Target, a ribosomal protein/NADH dehydrogenase domain-containing protein from Piroplasmida: MPNYKIFPKLPLLSYIEKVHIRYRPGAQNVETCRRLMLMLLNPQIHKKYPQLKYSYELLSYNERPEIHLTVSPNVPLRFYADLYTLEDIHRIIDSHQYKAHVSYTKTHSLEADDGTDD

Starting antibody Fv: VH: QVQLVESGGGVVRPGRSLRLSCAASGFTFSDYSMNWVRQAPGKGLEWVAYINFFSGSKYYRDSVKGRFTISRDDSKNTLYLQMNSLRTEDTAVYYCARGSGGGKFYRIGSPPLDVWGLGTTVTVSS VL: DIVMTQSPLSLSVTPGEPASISCRSSQSLQFLGILQLLDWYLQKPGHSPQLLIYLASNRYSGVPDRFSGSGSGTEYTLKISRVEAEDVGVYYCMQRLLRPYTFGQGTKLEIK

Predicted structure:
């Protein structure tokens, strides 16, 4: 049964264990991959998410762009990134992030709610 | 403490096979993409093969494609290179090299080769 | 394949003097408009290669600040502000934009 969401949406990279991005630079329909890669260039992202692991494969041939995410705990999701914006991906993973968040707050007490806005 | 140690090199005749191993220690092996790089006697460095830590995708230089197979066993912290149908042109010191792991924002593209093993020598001669 | 061409192929330098090694690629190594997927390695005599510079200009951990890298597109340079005896060996540039990843042919640095 889906829960009605009564909390602010978690940031896109919350509770993400792994990210893999696979695409040909300069190809059509790769903007979602490019946006995510540019986000990962921001040093504040890795400071905020020190557990986040990522890799990428730059292709020399035409193949559909892909984004692979693993949401904690070990929930793999694969997107053909030509079909999705980052906003679409965020909406799809929201329920998995929420489940991870609820699990985290049960194990880390009320101190975990001290005002961190992700 | 981060260490890569290759083994399995030797002297073989053309057409034979060898299997190289690379034992990793001092880091979480499963978080890193891995490479094989070779160096023929008196020559420069030549990239041979790559395996992605996330997808398991494998890539090879054209001259070894179909003959060499890169693989990994994360439970044993070991990288492998199966070399079949060896040729005299494959004679080289073979290095395993670690790609940088995830979490570093400056590693867009394939990770640089930040840790190298000591190398193992493969000689293919009649 | 992206061809990497180094110049010079050998270099003899008096200790304390600067050295400069260039690397040219057959196509641009620029990625996302802001990154240059070019690294520099040093192989000292009898040793495995070691990473010096990544992404054209970033020194790897433990590399002395007398080493610097610059360049973009198809032209790259490694500079050593004051060469020391420990800097002898062969320097390689490597591109990692497209597979197969390719090295330059190497530049041997010697002390006069």
């Amino acid at each position: 049964m889906p829960n009605y969401k009564i909390f602010p949406k978690l940031p896109l990279l919350s509770y993400i264990e792994k990210v893999h991005i696979r695409y040909r630079p300069g190809a059509q329909n790769v903007e979602t991959c490019r946006r995510l890669m540019l986000m990962l260039l921001n040093p504040q992202i890795h400071k905020k998410y020190p557990q986040l692991k990522y890799s990428y494969e730059l292709l020399s041939y035409n193949e559909r762009p892909e984004i692979h995410l693993t949401v904690s705990p070990n929930v793999p999701l694969r997107f053909y990134a030509d079909l999705y914006t980052l906003e679409d991906i965020h909406r799809i993973i929201d329920s998995h992030q929420y489940k991870a968040h609820v699990s985290y707050t049960k194990t880390h007490s009320l101190e975990a709610d001290d005002g961190t806005d992700d | 403490q981060v260490q890569l140690v290759e083994s399995g090199g030797g002297v073989v005749r053309p057409g034979r096979s060898l299997r190289l191993s690379c034992a990793a220690s001092g880091f979480t092996f499963s978080d890193y993409s891995m490479n094989w790089v070779r160096q023929a006697p008196g020559k420069g460095l030549e990239w041979v093969a790559y395996i992605n830590f996330f997808s398991g995708s494998k890539y090879y230089r054209d001259s070894v494609k179909g003959r060499f197979t890169i693989s990994r066993d994360d439970s044993k912290n070991t990288l492998y290179l199966q070399m079949n149908s060896l040729r005299t042109e494959d004679t080289a010191v073979y290095y395993c090299a670690r790609g940088s792991g995830g979490g570093k924002f400056y590693r867009i593209g394939s990770p640089p080769l930040d840790v190298w093993g000591l190398g193992t020598t493969v000689t293919v001669s009649s | 394949d992206i061809v990497m061409t180094q110049s010079p192929l050998s270099l003899s330098v008096t200790p304390g003097e600067p050295a400069s090694i260039s690397c040219r690629s057959s196509q641009s190594l620029q990625f996302l408009g802001i990154l240059q997927l070019l690294d520099w390695y040093l192989q000292k005599p009898g040793h495995s290669p070691q990473l010096l510079i990544y992404l054209a200009s970033n020194r790897y951990s433990g590399v002395p600040d007398r080493f610097s890298g610059s360049g973009s597109g198809t032209e790259y340079t490694l500079k050593i502000s004051r060469v020391e005896a420990e800097d002898v060996g062969v320097y390689y540039c490597m591109q990692r934009l497209l597979r197969p990843y390719t090295f330059g042919q190497g530049t041997k640095l010697e002390i006069k």

Antibody residues are marked HC (heavy chain) or LC (light chain) and numbered sequentially along each chain. Unmarked residues are the target's. All structures and effects on binding are computational predictions, not measurements.

The site spans helices and strands. LC CDR1 covers a hydrophobic helical patch at Met37, Leu38 and Leu41, while HC CDR2 meets the more polar strands around Lys18, His20 and Glu57. LC CDR3 sits by Leu58 and Ser60, and HC CDR3 reaches His46.

## Mutant 1

HC S55K/LC L32D has far lower predicted affinity than the starting design, which remains the current lead. HC Ser55 hydrogen-bonds to Glu57, and LC Leu32 rests against Arg34, Met37 and Leu38. The mutant cannot be placed reliably, but aspartate may be costly to bury in that largely hydrophobic patch.

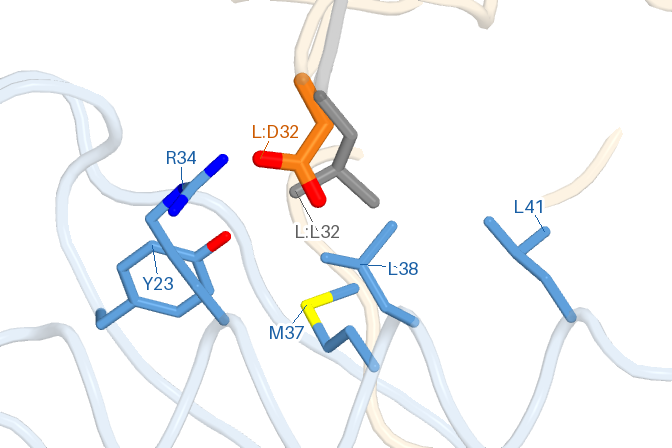
LC L32D overlaid on the earlier pose near Arg34, Met37 and Leu38, with the old side chain gray, the new one orange and target residues blue. These views use one predicted model apiece and draw its polar contacts as dashes; the text counts only contacts that most of the models share.

## Mutant 2

In the model, LC F31S/R96Y appears to compromise binding severely. LC Phe31 lies against Tyr23, Pro25, Met37 and Leu58, whereas LC Arg96 only grazes Tyr56. No dependable pose emerges, plausibly because serine cannot fill the ring's space.

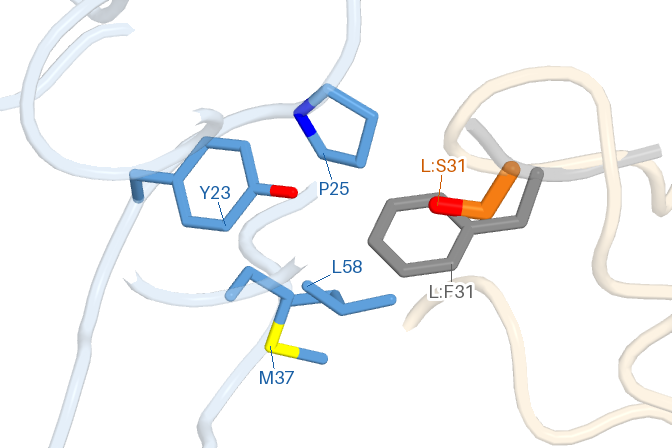
LC F31S beside Tyr23, Pro25, Met37 and Leu58.

## Mutant 3

Following LC F31Y/I34Y, the complex is predicted to be much less stable. The changes add a hydroxyl to the LC Phe31 ring and replace LC Ile34, which contacts Leu38. The new geometry is uncertain, though the patch may tolerate extra bulk or polarity poorly.

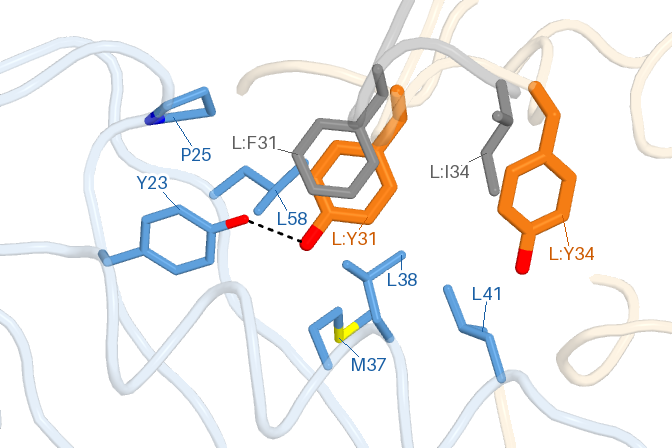
LC F31Y/I34Y near Tyr23, Met37, Leu38 and Leu41.

## Mutant 4

HC S55R/G103Q/F105I with LC I34V gives far lower computed affinity. This replaces side chains contacting Glu57, His46 and Leu38, plus a flexible glycine near Lys53. Without a trustworthy pose, no single change can be blamed.

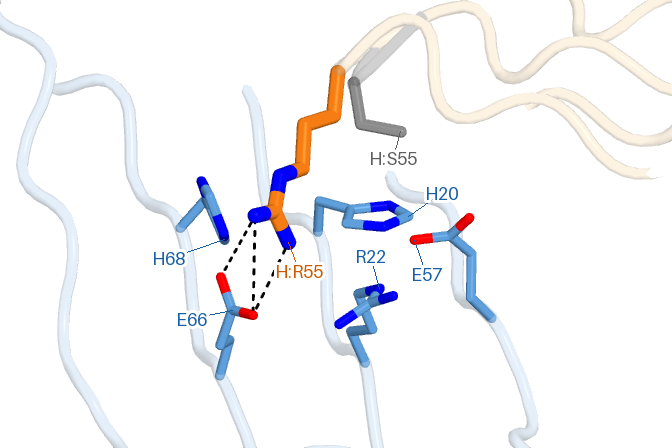
HC S55R near His20, Arg22, Glu57 and His68.

## Mutant 5

HC S55R/F105M is predicted to weaken binding. The small hydroxyl partner of Glu57 and the HC CDR3 ring against His46 are both replaced. Arginine could in principle pair with Glu57, but no reliable structure supports this.

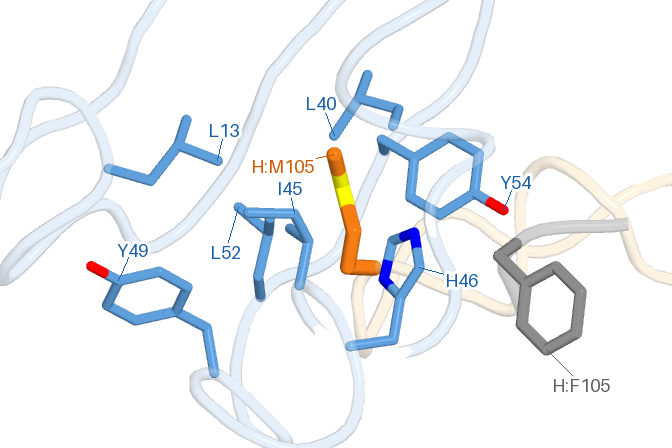
HC F105M overlaid on the earlier pose near Ile45, His46 and Tyr54.

## Mutant 6

After HC F53L/Y106S/S110T with LC R99E, the modelled complex is less stable. In the current lead, HC Phe53 touches the target's Ser55 and LC Arg99 hydrogen-bonds to the Leu58 backbone, while the other positions lack steady contacts. The pose is unresolved, but glutamate could not replace arginine as a donor.

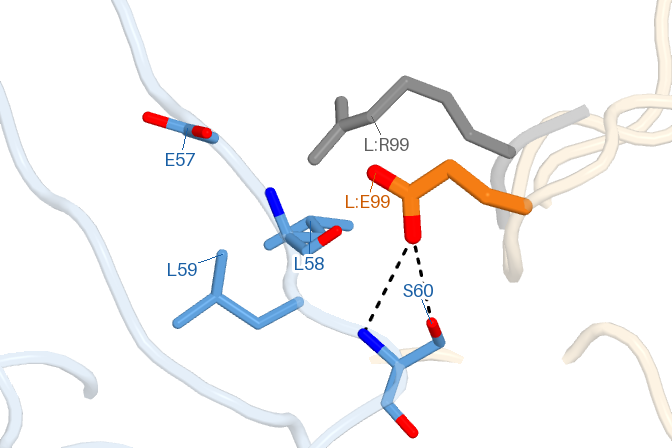
LC R99E beside Glu57, Leu58, Leu59 and Ser60.

## Mutant 7

Predicted affinity is far lower for HC F54Q/LC L37R. HC Phe54 covers Lys18, His20 and His68, and LC Leu37 skims Leu58. Losing hydrophobic cover or placing charge beside Leu58 could each hurt, although the mutant has no convincing pose.

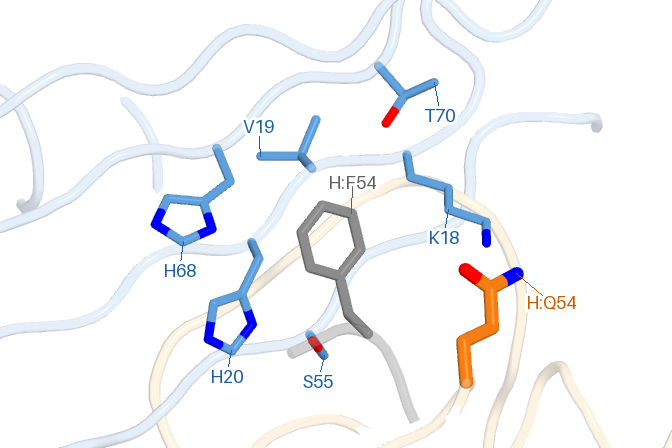
HC F54Q overlaid on the earlier pose near Lys18, His20 and His68.

## Mutant 8

HC F53W/LC L97F appears to boost modelled binding and becomes the current lead. HC Trp53 keeps the contact with the target's Ser55 and adds Lys18 and Lys53, whose long side chains suit a broad ring. LC Phe97 settles against Pro25 and Leu58, where leucine only brushed Leu58. Together these gains seem to outweigh losing the LC Phe31 contact with Pro25 and the LC Arg99 bond to Leu58.

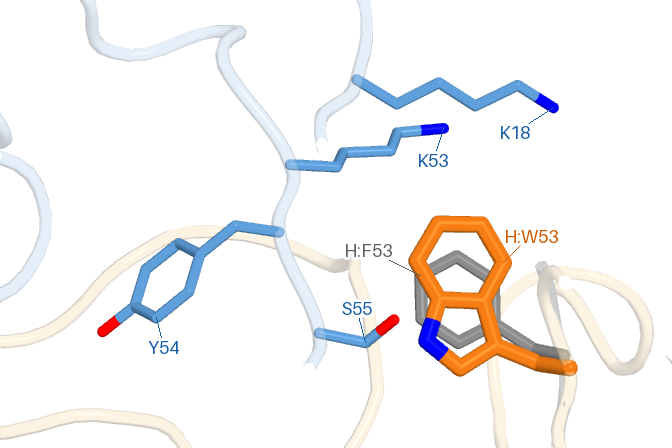
HC F53W beside Lys18, Lys53, Tyr54 and Ser55.

## Mutant 9

Following HC W53N/LC R96I, the computed complex is less stable. Neither new side chain holds a steady contact, and LC Phe97 leaves Leu58. HC Gly103 gains a backbone bond with Tyr54 and LC Arg99 regains its bond to Leu58, apparently too little to offset the lost packing.

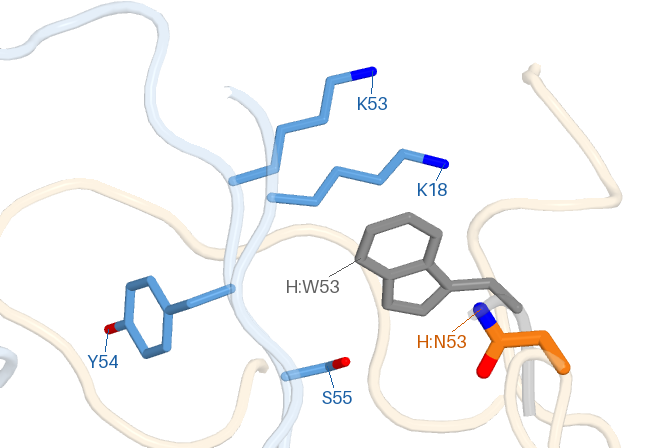
HC W53N beside Lys18, Lys53, Tyr54 and Ser55.

## Mutant 10

HC D31A with LC L32Y/L35H/R96T has far lower expected affinity. Alanine cannot keep the HC Asp31 salt bridge to Lys53, and the leucines on the helical patch become more polar rings. No clear pose is available to separate these effects.

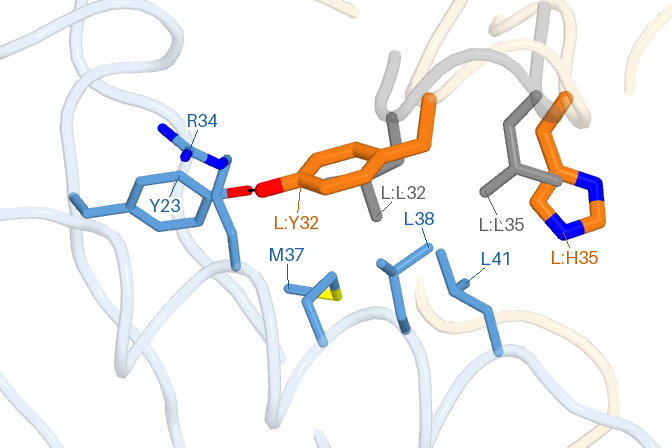
LC L32Y/L35H near Arg34, Met37, Leu38 and Leu41.

## Mutant 11

HC D31Y/F54I with LC L35Q/L98W is predicted to strengthen binding, and all these changes carry forward. LC Trp98 extends the leucine's Ser60 contact along Leu58 and Leu59. LC Gln35 stays on Leu41 and adds a hydrogen bond to Tyr56, while LC Phe31 also reaches Leu41. HC Ile54 keeps Lys18 and His20, trading His68 for Val19 and Tyr54.

The gains presumably outweigh the costs: the Lys53 salt bridge disappears, HC Trp53 leaves the target's Ser55, and HC Ser55 and HC Ser57 release Glu57.

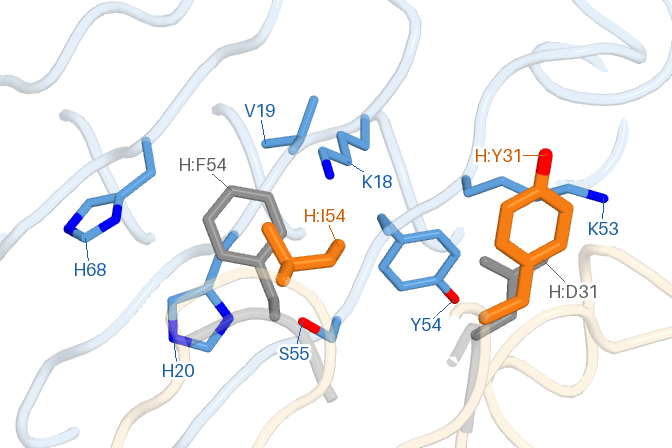
HC D31Y/F54I near Lys18, Val19, His20, Lys53 and Tyr54.

## Mutant 12

With HC G102K/LC F97I, the predicted complex is much less stable. The ring against Pro25 and Leu58 is removed, and lysine replaces a glycine close to Lys53. Poorer packing and charge repulsion are both plausible, but the pose is uncertain.

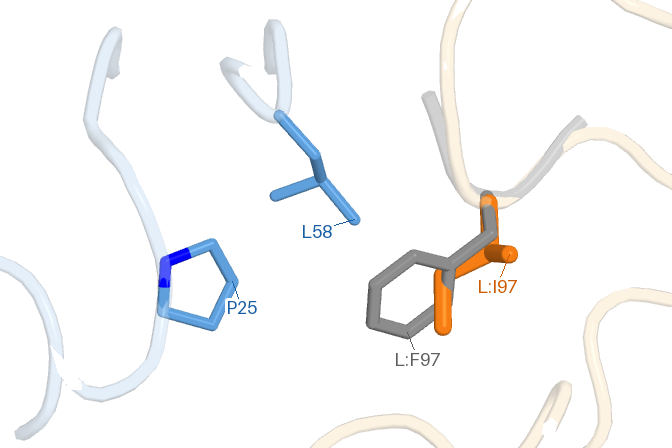
LC F97I beside Pro25 and Leu58.

## Mutant 13

HC Y106G/LC W98L has lower computed affinity than the current lead. HC Tyr106 makes only glancing contacts, as does its replacement. LC Leu98 keeps Leu58 and Ser60 but swaps Leu59 for Pro25. LC Phe31 also loses Tyr23 and LC Gln35 loses its Tyr56 bond, suggesting that the disturbance spreads to LC CDR1.

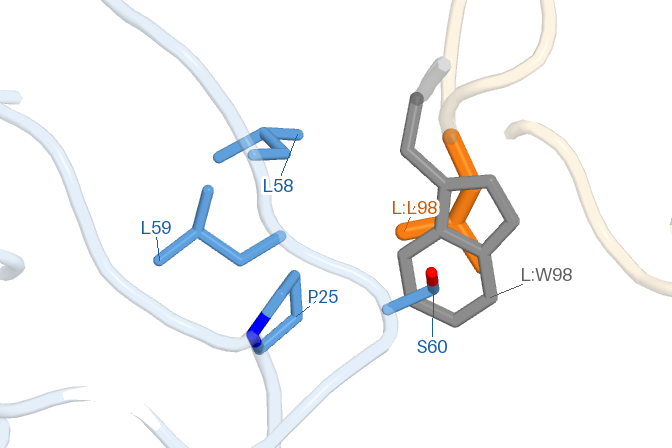
LC W98L near Pro25, Leu58, Leu59 and Ser60.

## Mutant 14

HC I54S/Y106F with LC I34Y/W98Y appears to compromise modelled binding badly. HC Ser54 retains only His20, LC Tyr34 sits more loosely on Leu41 than isoleucine does, and the LC Gln35 bond to Tyr56 breaks. These losses seem to dominate, since LC Tyr98 preserves the tryptophan's contacts and both HC Phe106 and HC Trp53 gain packing around Tyr54.

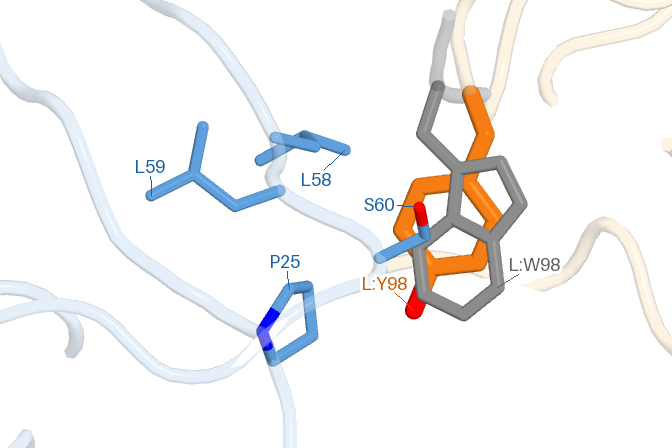
LC W98Y near Pro25, Leu58, Leu59 and Ser60.

## Mutant 15

Following HC N52L/Y59D with LC F31R/F97Y, the complex is expected to be far less stable. HC Asn52 hydrogen-bonds to the target's Ser55 and Glu57, and HC Tyr59 to Arg22 and Glu57. No firm pose results, but leucine cannot make such side-chain bonds and aspartate may repel Glu57. The LC changes also bring charge and polarity to the hydrophobic surface around Leu58.

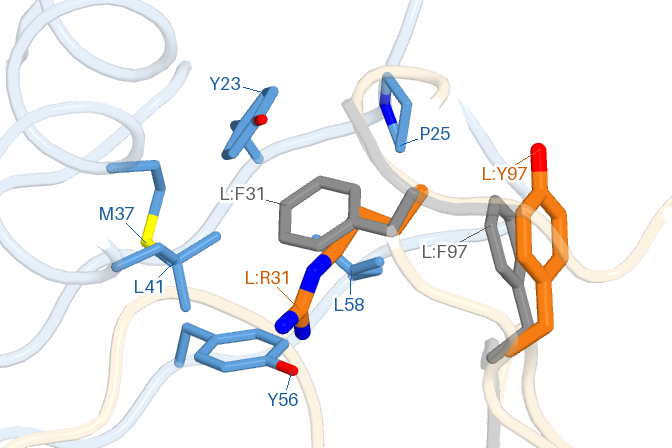
LC F31R/F97Y overlaid on the earlier pose near Tyr23, Pro25, Met37 and Leu58.

## Mutant 16

HC R107Y/LC W98H has far lower predicted affinity. HC Arg107 only grazes Pro43, while LC Trp98 spans Leu58 to Ser60. Smaller, more polar histidine may cover that stretch poorly, though the mutant's placement is unreliable.

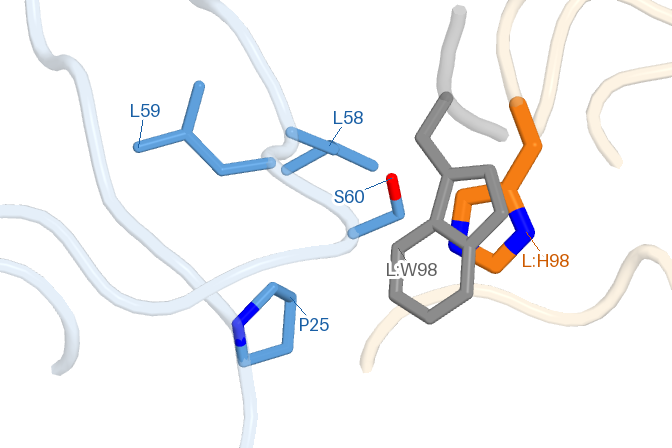
LC W98H near Pro25, Leu58, Leu59 and Ser60.

## Mutant 17

HC S55I/G103R is predicted to boost binding greatly and becomes the current lead. HC Ile55 gives up the serine's hydrogen bond to His20 but lies against both His20 and His68. HC Ser57 regains its Glu57 bond, and HC Gly109 pairs backbone to backbone with Tyr56. HC Arg103 has no lasting target contact, so direct contacts do not explain any contribution it makes.

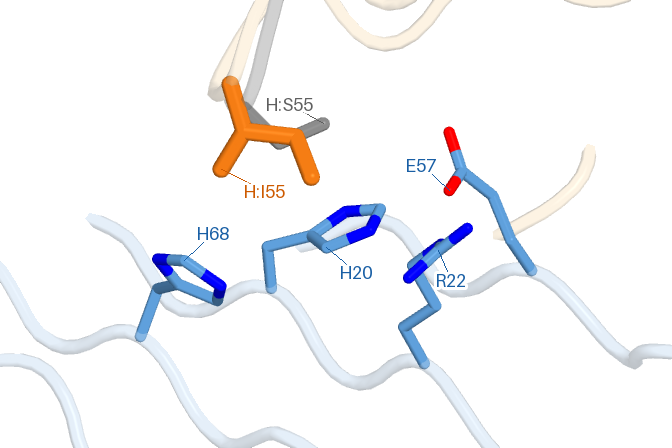
HC S55I beside His20, Arg22, Glu57 and His68.

## The resulting design

The best design combines mutants 8, 11 and 17. Its interface is confidently modelled, and it is predicted to bind far better than the start.

Final sequence: VH: QVQLVESGGGVVRPGRSLRLSCAASGFTFSYYSMNWVRQAPGKGLEWVAYINWIIGSKYYRDSVKGRFTISRDDSKNTLYLQMNSLRTEDTAVYYCARGSGGRKFYRIGSPPLDVWGLGTTVTVSS VL: DIVMTQSPLSLSVTPGEPASISCRSSQSLQFLGIQQLLDWYLQKPGHSPQLLIYLASNRYSGVPDRFSGSGSGTEYTLKISRVEAEDVGVYYCMQRFWRPYTFGQGTKLEIK

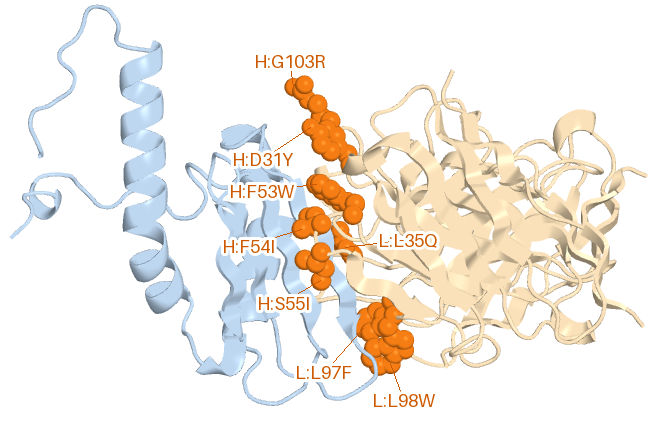
The final complex, with the target pale blue, the binder pale orange and side chains that differ from the start as orange spheres.

## What this target wants

Changes always come in groups here, so preferences at single positions are inferences. On the helical patch and around Leu58, the predictions favor hydrophobic cover: aromatic LC Phe31, LC Phe97 and LC Trp98, with aliphatic LC Leu32 and LC Ile34. LC Gln35 supplies a polar tip for Tyr56.

On the strands, they favor a large ring at HC Trp53 against Lys18 and Lys53, and branched hydrophobics at HC Ile54 and HC Ile55 around His20. Glu57 is served by neutral hydrogen-bonding partners at HC Asn52, HC Ser57 and HC Tyr59, while the backbone of HC residues 107 to 109 bonds to Tyr54 and Tyr56. The salt bridge to Lys53 appears dispensable.

The predictions disfavor combinations that put charge at LC 31 or 32, place tyrosine at LC 31, 32 or 34, shrink the rings at LC 97 or 98, or leave smaller polar side chains at HC 53 or 54.